User: The target is a MarR family transcriptional regulator from Aerococcus, possibly just one domain of it.

Target sequence: MEFVKDHLSTLLFQVATLEKSYIDKQVKKANLNIIQAKSLYYIHLHPQLIQKELAEYLDKPHATTSNIVTSLENKGYLYRKQISGNEQKKYLFLTPQGEKLAKEIQFIFDQLEEIVTNNLSLNEKKKSKNYSNVFTIIYKNKNKKGVAYVKNIKTHPHTLNLA

Starting minibinder, 89 residues: DEDRISEEEFLEIIDRFLERAGFPLDSPAADFFRERALAAYRAAGGNAVEAVRALLRGHVRAFRDSWLGTGPPETRRFFEEFAAALRRS

Predicted complex (target, then binder):
Amino acid sequence: MEFVKDHLSTLLFQVATLEKSYIDKQVKKANLNIIQAKSLYYIHLHPQLIQKELAEYLDKPHATTSNIVTSLENKGYLYRKQISGNEQKKYLFLTPQGEKLAKEIQFIFDQLEEIVTNNLSLNEKKKSKNYSNVFTIIYKNKNKKGVAYVKNIKTHPHTLNLA
Amino acid sequence: DEDRISEEEFLEIIDRFLERAGFPLDSPAADFFRERALAAYRAAGGNAVEAVRALLRGHVRAFRDSWLGTGPPETRRFFEEFAAALRRS
């Protein structure tokens, strides 16, 4: 039981420390700061968002939000439209490039959840090897673009037998 | 069940994590994380592997919500304190 307790506590620490580093790296690859990445992803999640609503979400002044929107617009990730006959409301829309990037951000979070869920299978009887591999999988995914799951080649010979 | 443990044994796992992460064990952040961990333990029926799986899944989801700024304020505060602790280590 002491070995299992130590291993599980170490696994908690490894996953928790890697998730922030992983998301920060992917955002940096897109030449975005965190606020820009949050803005892009929030627009993806909220169709028909107007600039005022983005400012409320970010808890930023209108001028600061306008600068964020202009920066993303200059990078080709979004555009603004006014609806004819309205109160000068500016709606925010993602370009195809912006949608692709928002989906990559979503994929990062989905991938982290799947790695944690799938690599702690109840059917894996060599628990020390399996738990160590969560760190390896997250680390290897950190080094690849658009990565699917990395197979545990050297420490999961029984994976072929459990399938 | 070979992975069944007591609540006290499960909290030992959590306290080892908190110490390694740099949280004082008598801190509000440690108390917050323990409450989340006990919820996962109870949902897992005392199975340690399932409890850790549930806790890690919830932690990843809470991290996403905190990153977006849409989760509960206590969750956002926890991740801010966690990030600060990592910078000191």

Where does the binder sit?

Reply: It lies against a mostly helical site that mixes nonpolar and charged side chains, using chiefly its own helices 1, 3 and 4. Every structure and outcome here is predicted, and none comes from measurement. Each trial is compared with the baseline, the best design so far.

User: The first trial is L56E, in helix 3, where the leucine rests against target L11, L12, V15 and V116. What happens?

Reply: Predicted affinity falls, and the binder cannot be placed reliably. Burying a charge among nonpolar side chains is probably costly. The starting design remains the baseline.

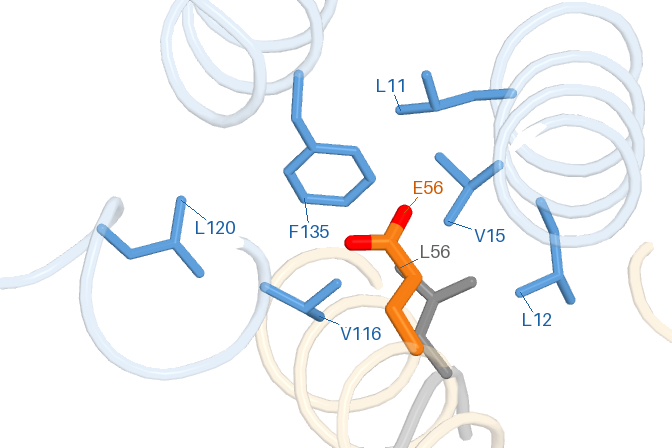
L56E, with the old side chain gray, the new one orange, and target L11, L12, V15 and V116 blue. These views use one predicted model apiece and draw its polar contacts as dashes; a bond that most other predictions lack is treated as absent in the text.

User: What about E50Q with F79Y? E50, in helix 3, has no stable target contact, and F79, in helix 4, grazes target E19.

Reply: The design ranks about the same, so neither is kept. The binder shifts, but neither new residue holds a contact, suggesting that both are peripheral.

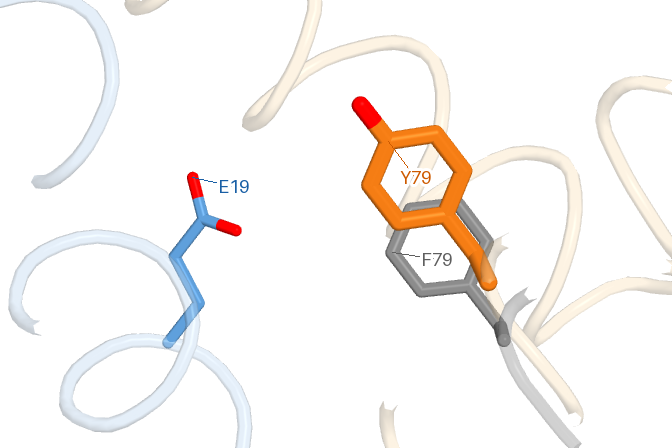
F79Y beside target E19.

User: Next come I13L and L55G. In helix 1, I13 touches target K5, L8 and S9; in helix 3, L55 touches target L12.

Reply: This pair ranks lower, with no dependable binding arrangement. Glycine removes a nonpolar side chain and may loosen the helix, though I13L could also contribute.

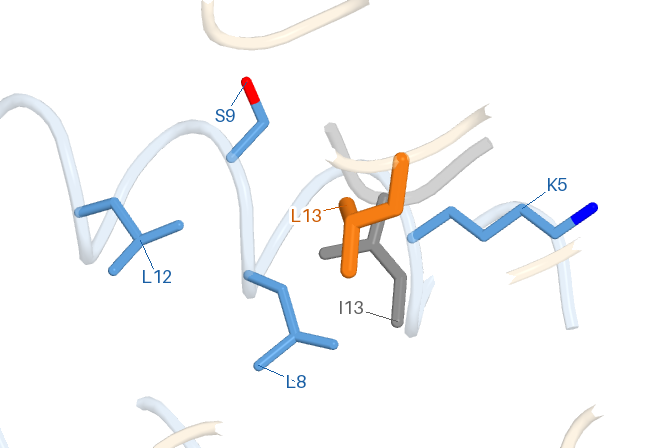
I13L with target K5, L8, S9 and L12.

User: And A21Y with F79V? Helix 1's A21 meets target F13, while F79 just brushes target E19.

Reply: Predicted affinity falls, and the binder's placement becomes uncertain. Tyrosine may be too bulky there, or valine may disturb helix 4.

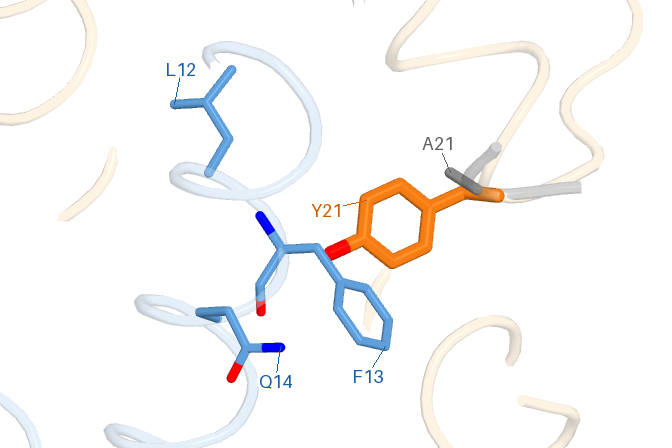
A21Y with target L12, F13 and Q14.

User: R53E and F63I both change helix 3. R53 hydrogen-bonds to target T117's backbone and touches L120; F63 lies against target E19, K20, I23 and F109.

Reply: The design ranks far higher and becomes the baseline. E53 keeps the contact with target L120, and I63 those with I23 and F109. The binder shifts, bringing its V60 against target E19 and its W67 against target Y41. The smaller isoleucine may let the helix settle better, but the credit belongs to the pair.

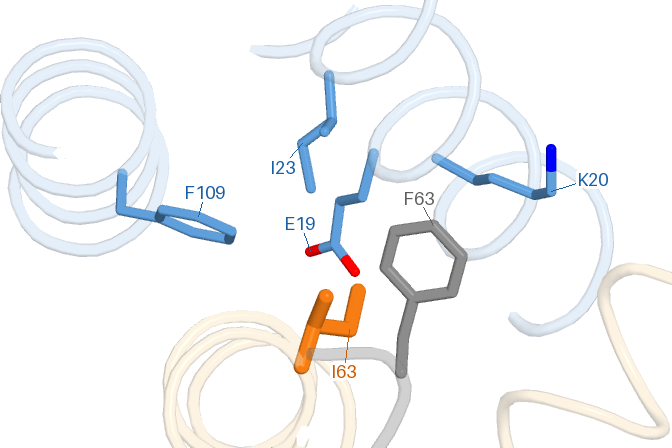
F63I with target E19, K20, I23 and F109.

User: What does F82M do? This helix 4 phenylalanine touches target A16.

Reply: Predicted affinity hardly moves, and F82 stays. Methionine makes no lasting contact, but binder L86 reaches target A16, perhaps compensating.

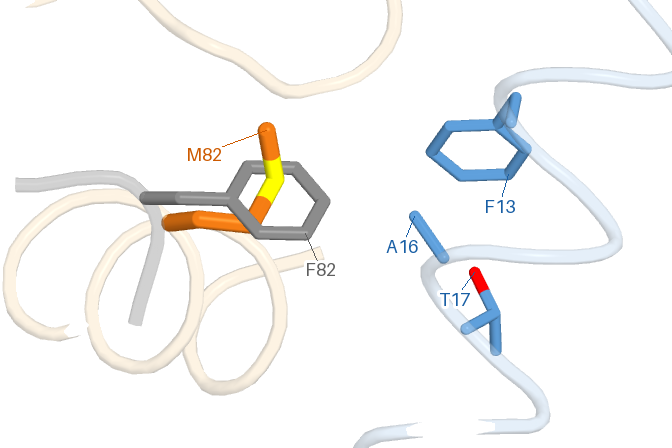
F82M with target F13, A16 and T17.

User: How about E9D with R20K, in helix 1? E9 touches target M1 and K5; R20 hydrogen-bonds to target T10 and rests on F13.

Reply: Predicted affinity rises, and both join the baseline. D9 keeps its neighbours and adds a salt bridge to target K5, while binder K20 lies along target S9, T10 and F13. Either the charge pairing or lysine's flexible fit could explain the gain.

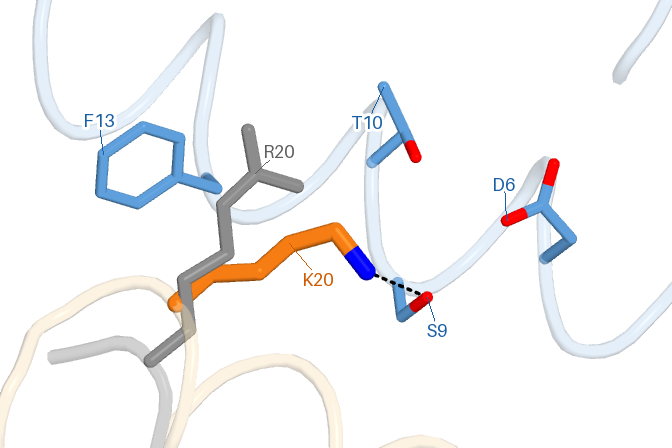
R20K with target D6, S9, T10 and F13.

User: R16L and A21L are also in helix 1. R16 forms a salt bridge with target E2 and touches the like-charged K5; A21 meets target F13.

Reply: The design ranks far lower. L16 still touches target K5 but loses the salt bridge. L21 touches target F13, which loses binder L86. Lost charge pairing and crowding are both plausible causes.

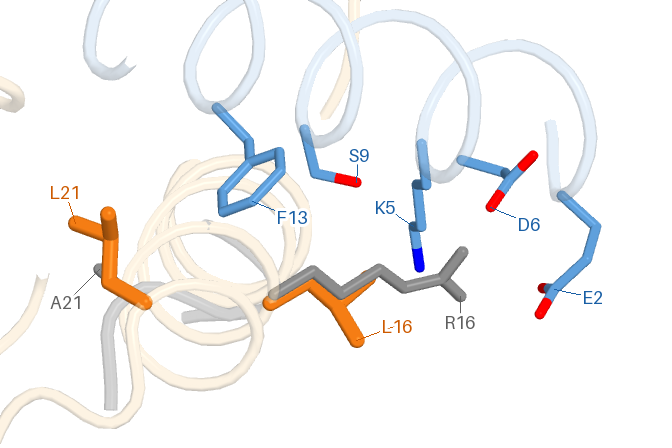
R16L and A21L with target E2, K5 and F13.

User: And D3N, at a loop position with no steady hold on the target?

Reply: The ranking is essentially unchanged, so D3 stays. Asparagine finds no lasting partner either, which probably explains why.

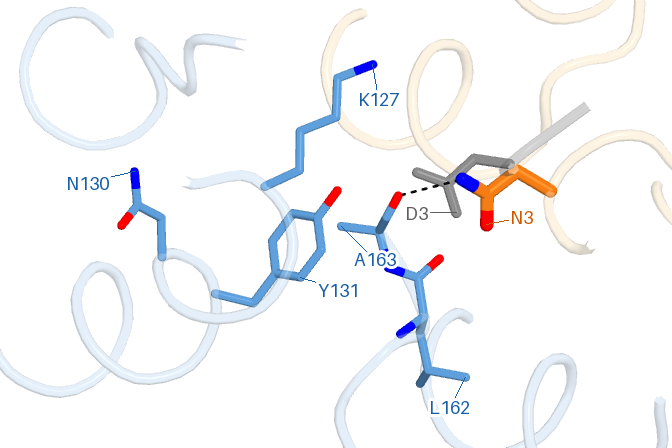
D3N with target K127, N130 and Y131.

User: What of K20H with A83Q? Binder K20 touches target S9, T10 and F13, and A83, in helix 4, touches the target's own K20.

Reply: Predicted affinity falls sharply. Q83 keeps its contact, but H20 misses target T10, and binder R61 loses its salt bridge to target E113. Histidine may lack lysine's reach, though its effect cannot be separated from glutamine's.

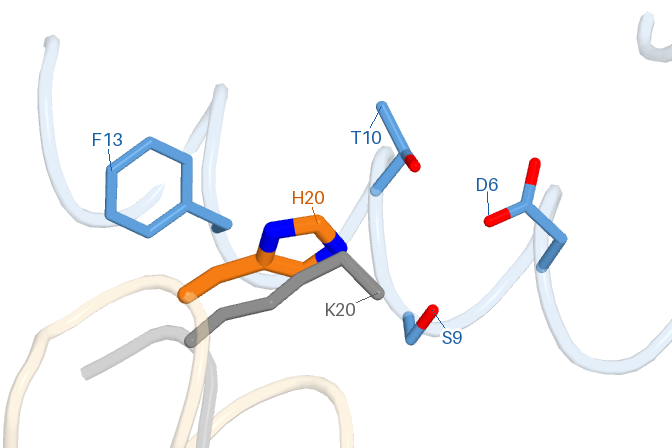
K20H with target S9, T10 and F13.

User: L68S replaces a helix 3 leucine that leans on target Y41 and L45. How does it fare?

Reply: It ranks higher and becomes the baseline. S68 makes a backbone hydrogen bond with target H46. Binder R57 gains a hydrogen bond to target L120's backbone, and binder R64 a salt bridge to target E113. A small polar residue may let the whole helix seat better.

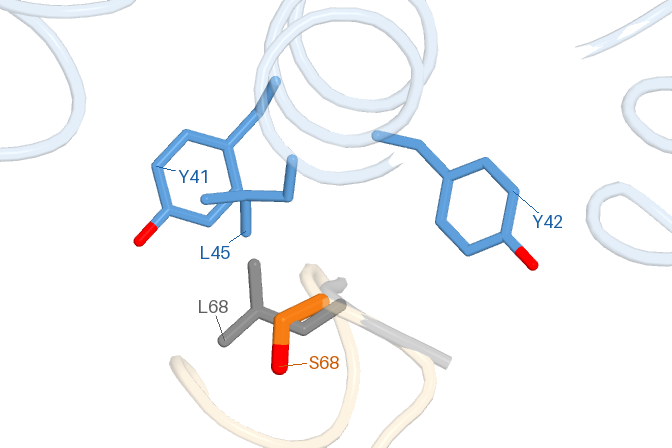
L68S with target Y41, Y42 and L45.

User: Then E53D with A83D? E53 now touches target L122, and A83 target K20.

Reply: Predicted affinity holds about level, and neither is kept. D53 only skims target L120 and Y131. D83 touches target K20 without a salt bridge, so the added charge apparently brings little.

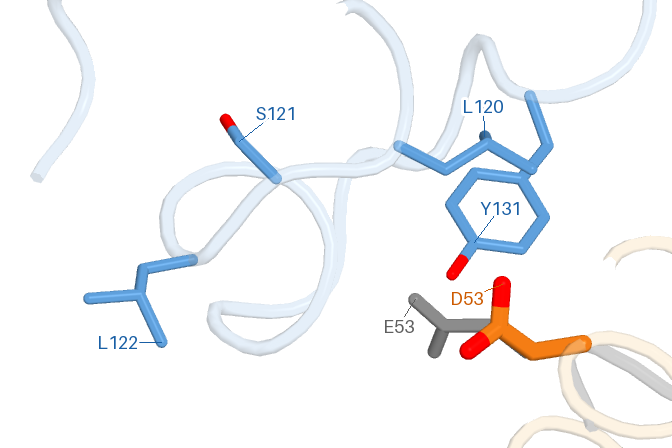
E53D with target L120, L122 and Y131.

User: What about V49G, where the helix 3 valine contacts target L8 and K127?

Reply: It ranks about the same, and V49 stays. Glycine scarcely reaches target L8, so the valine's packing seems dispensable.

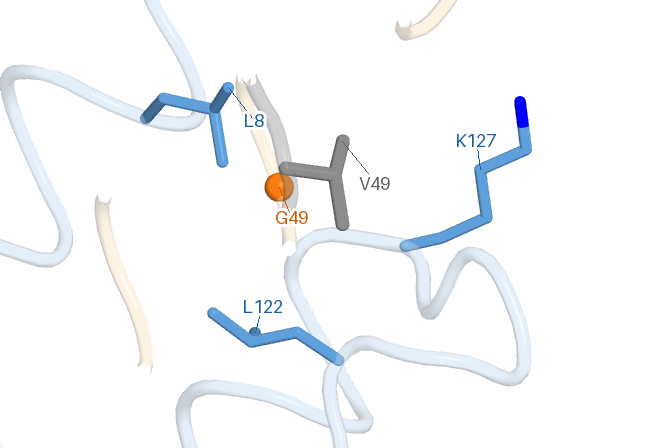
V49G with target L8, L122 and K127.

User: And L56F with A83Q? L56 now sits against target L12, V15 and L120, and A83 against target K20.

Reply: Predicted affinity falls. Both keep those neighbours and F56 adds target L11, but binder V49 and V52 lose target L8. The ring may wedge the helix outward, although Q83, present in another lower-ranking pair, could be responsible.

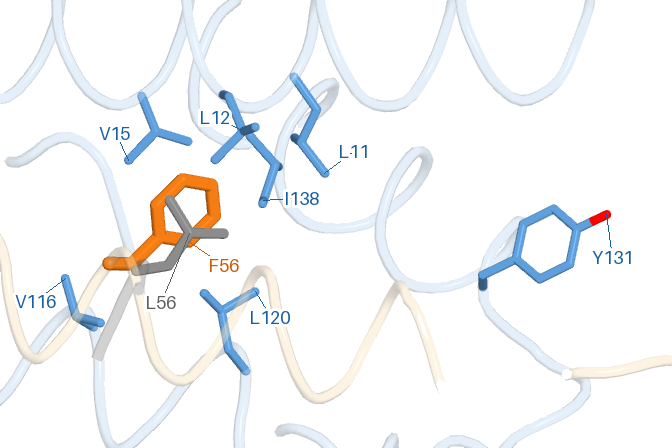
L56F with target L11, L12, V15 and L120.

User: How do A21V and A83N do? The alanines touch target F13 and K20, respectively.

Reply: The ranking barely changes, and both alanines stay. The new residues keep those contacts, while binder L86 trades target F13 for T17. Valine may be compact enough for position 21.

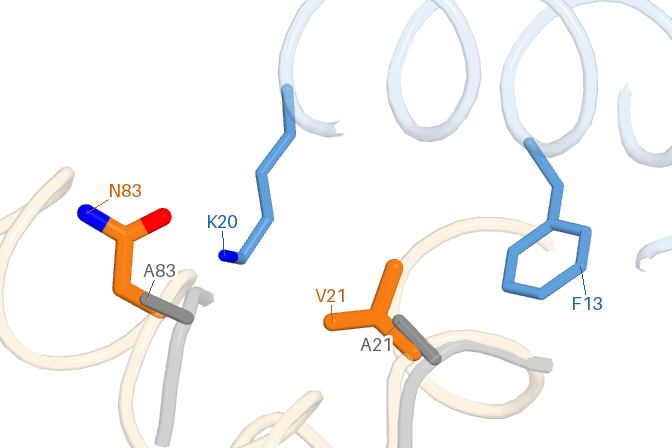
A21V and A83N with target F13 and K20.

User: What about E12D with K20D? Helix 1's E12 forms a salt bridge with target K5, and binder K20 lies along target S9, T10 and F13.

Reply: The design ranks lower. D12 preserves the bridge, while D20 keeps target F13 but leaves S9 and T10 and hydrogen-bonds to target H158. The short acid at position 20 is the likelier cause, though it is not tested alone.

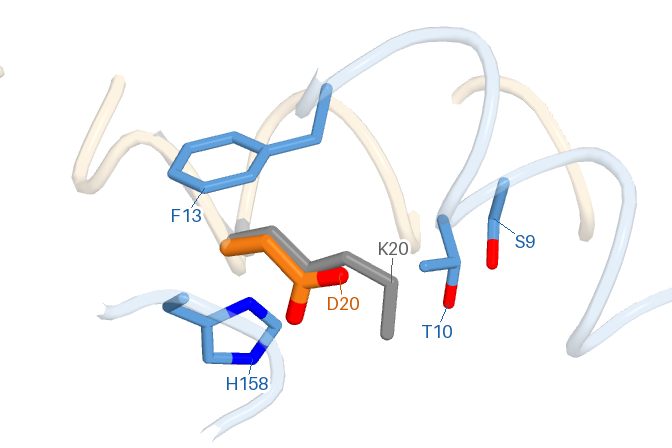
K20D with target S9, T10, F13 and H158.

User: And E53T, replacing the glutamate against target L122?

Reply: Predicted affinity is about unchanged, so E53 stays. Threonine touches target L120 instead, suggesting that this position needs no negative charge.

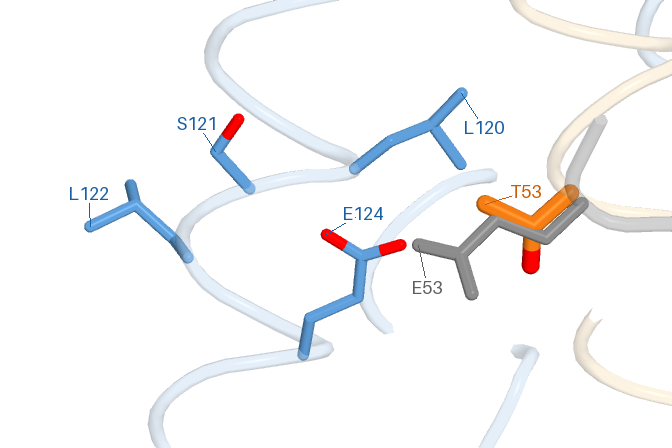
E53T with target L120, S121, L122 and E124.

User: Which design is best overall, and what does this target want?

Reply: The best carries E9D, R20K, R53E, F63I and L68S. It ranks far higher than the start, with a confidently predicted interface.

Its sequence: DEDRISEEDFLEIIDRFLEKAGFPLDSPAADFFRERALAAYRAAGGNAVEAVEALLRGHVRAIRDSWSGTGPPETRRFFEEFAAALRRS

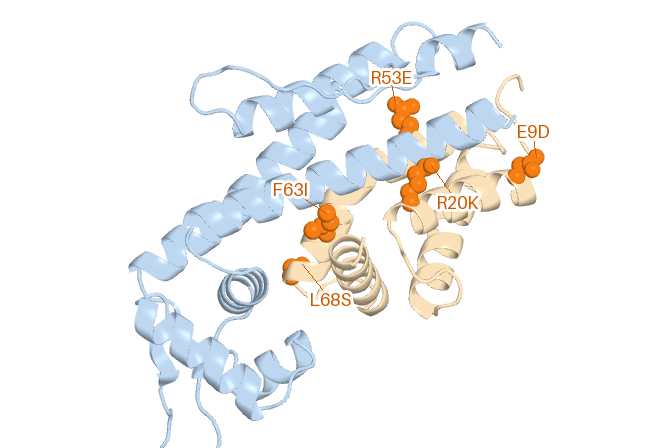
The final complex, with the target pale blue, the binder pale orange and side chains that differ from the start as orange spheres.

The predictions favor a nonpolar core of well-fitted side chains. Binder I13, F17, V52, L55 and L56 cover the target patch around L8, L12 and F13, while binder V60, I63 and W67 gather around target F109. Several of these are never mutated, so their importance is inferred from contacts. Isoleucine at 63 is favored together with R53E, and serine outranks leucine at 68.

Around that core, the predictions favor complementary charges: binder D9 and E12 at target K5, binder R16 at target E2, and binder R64 at target D110 and E113. Lysine suits binder position 20, at least alongside D9, and a small residue appears safest at 21. Binder positions 3, 49 and 82 tolerate the mutations tried.

The clearest thing to avoid is an acid at binder position 56. Paired mutations also argue, less directly, against an aromatic ring at 56, glycine at 55, bulk at 21, histidine or aspartate at 20, glutamine at 83, and losing binder R16.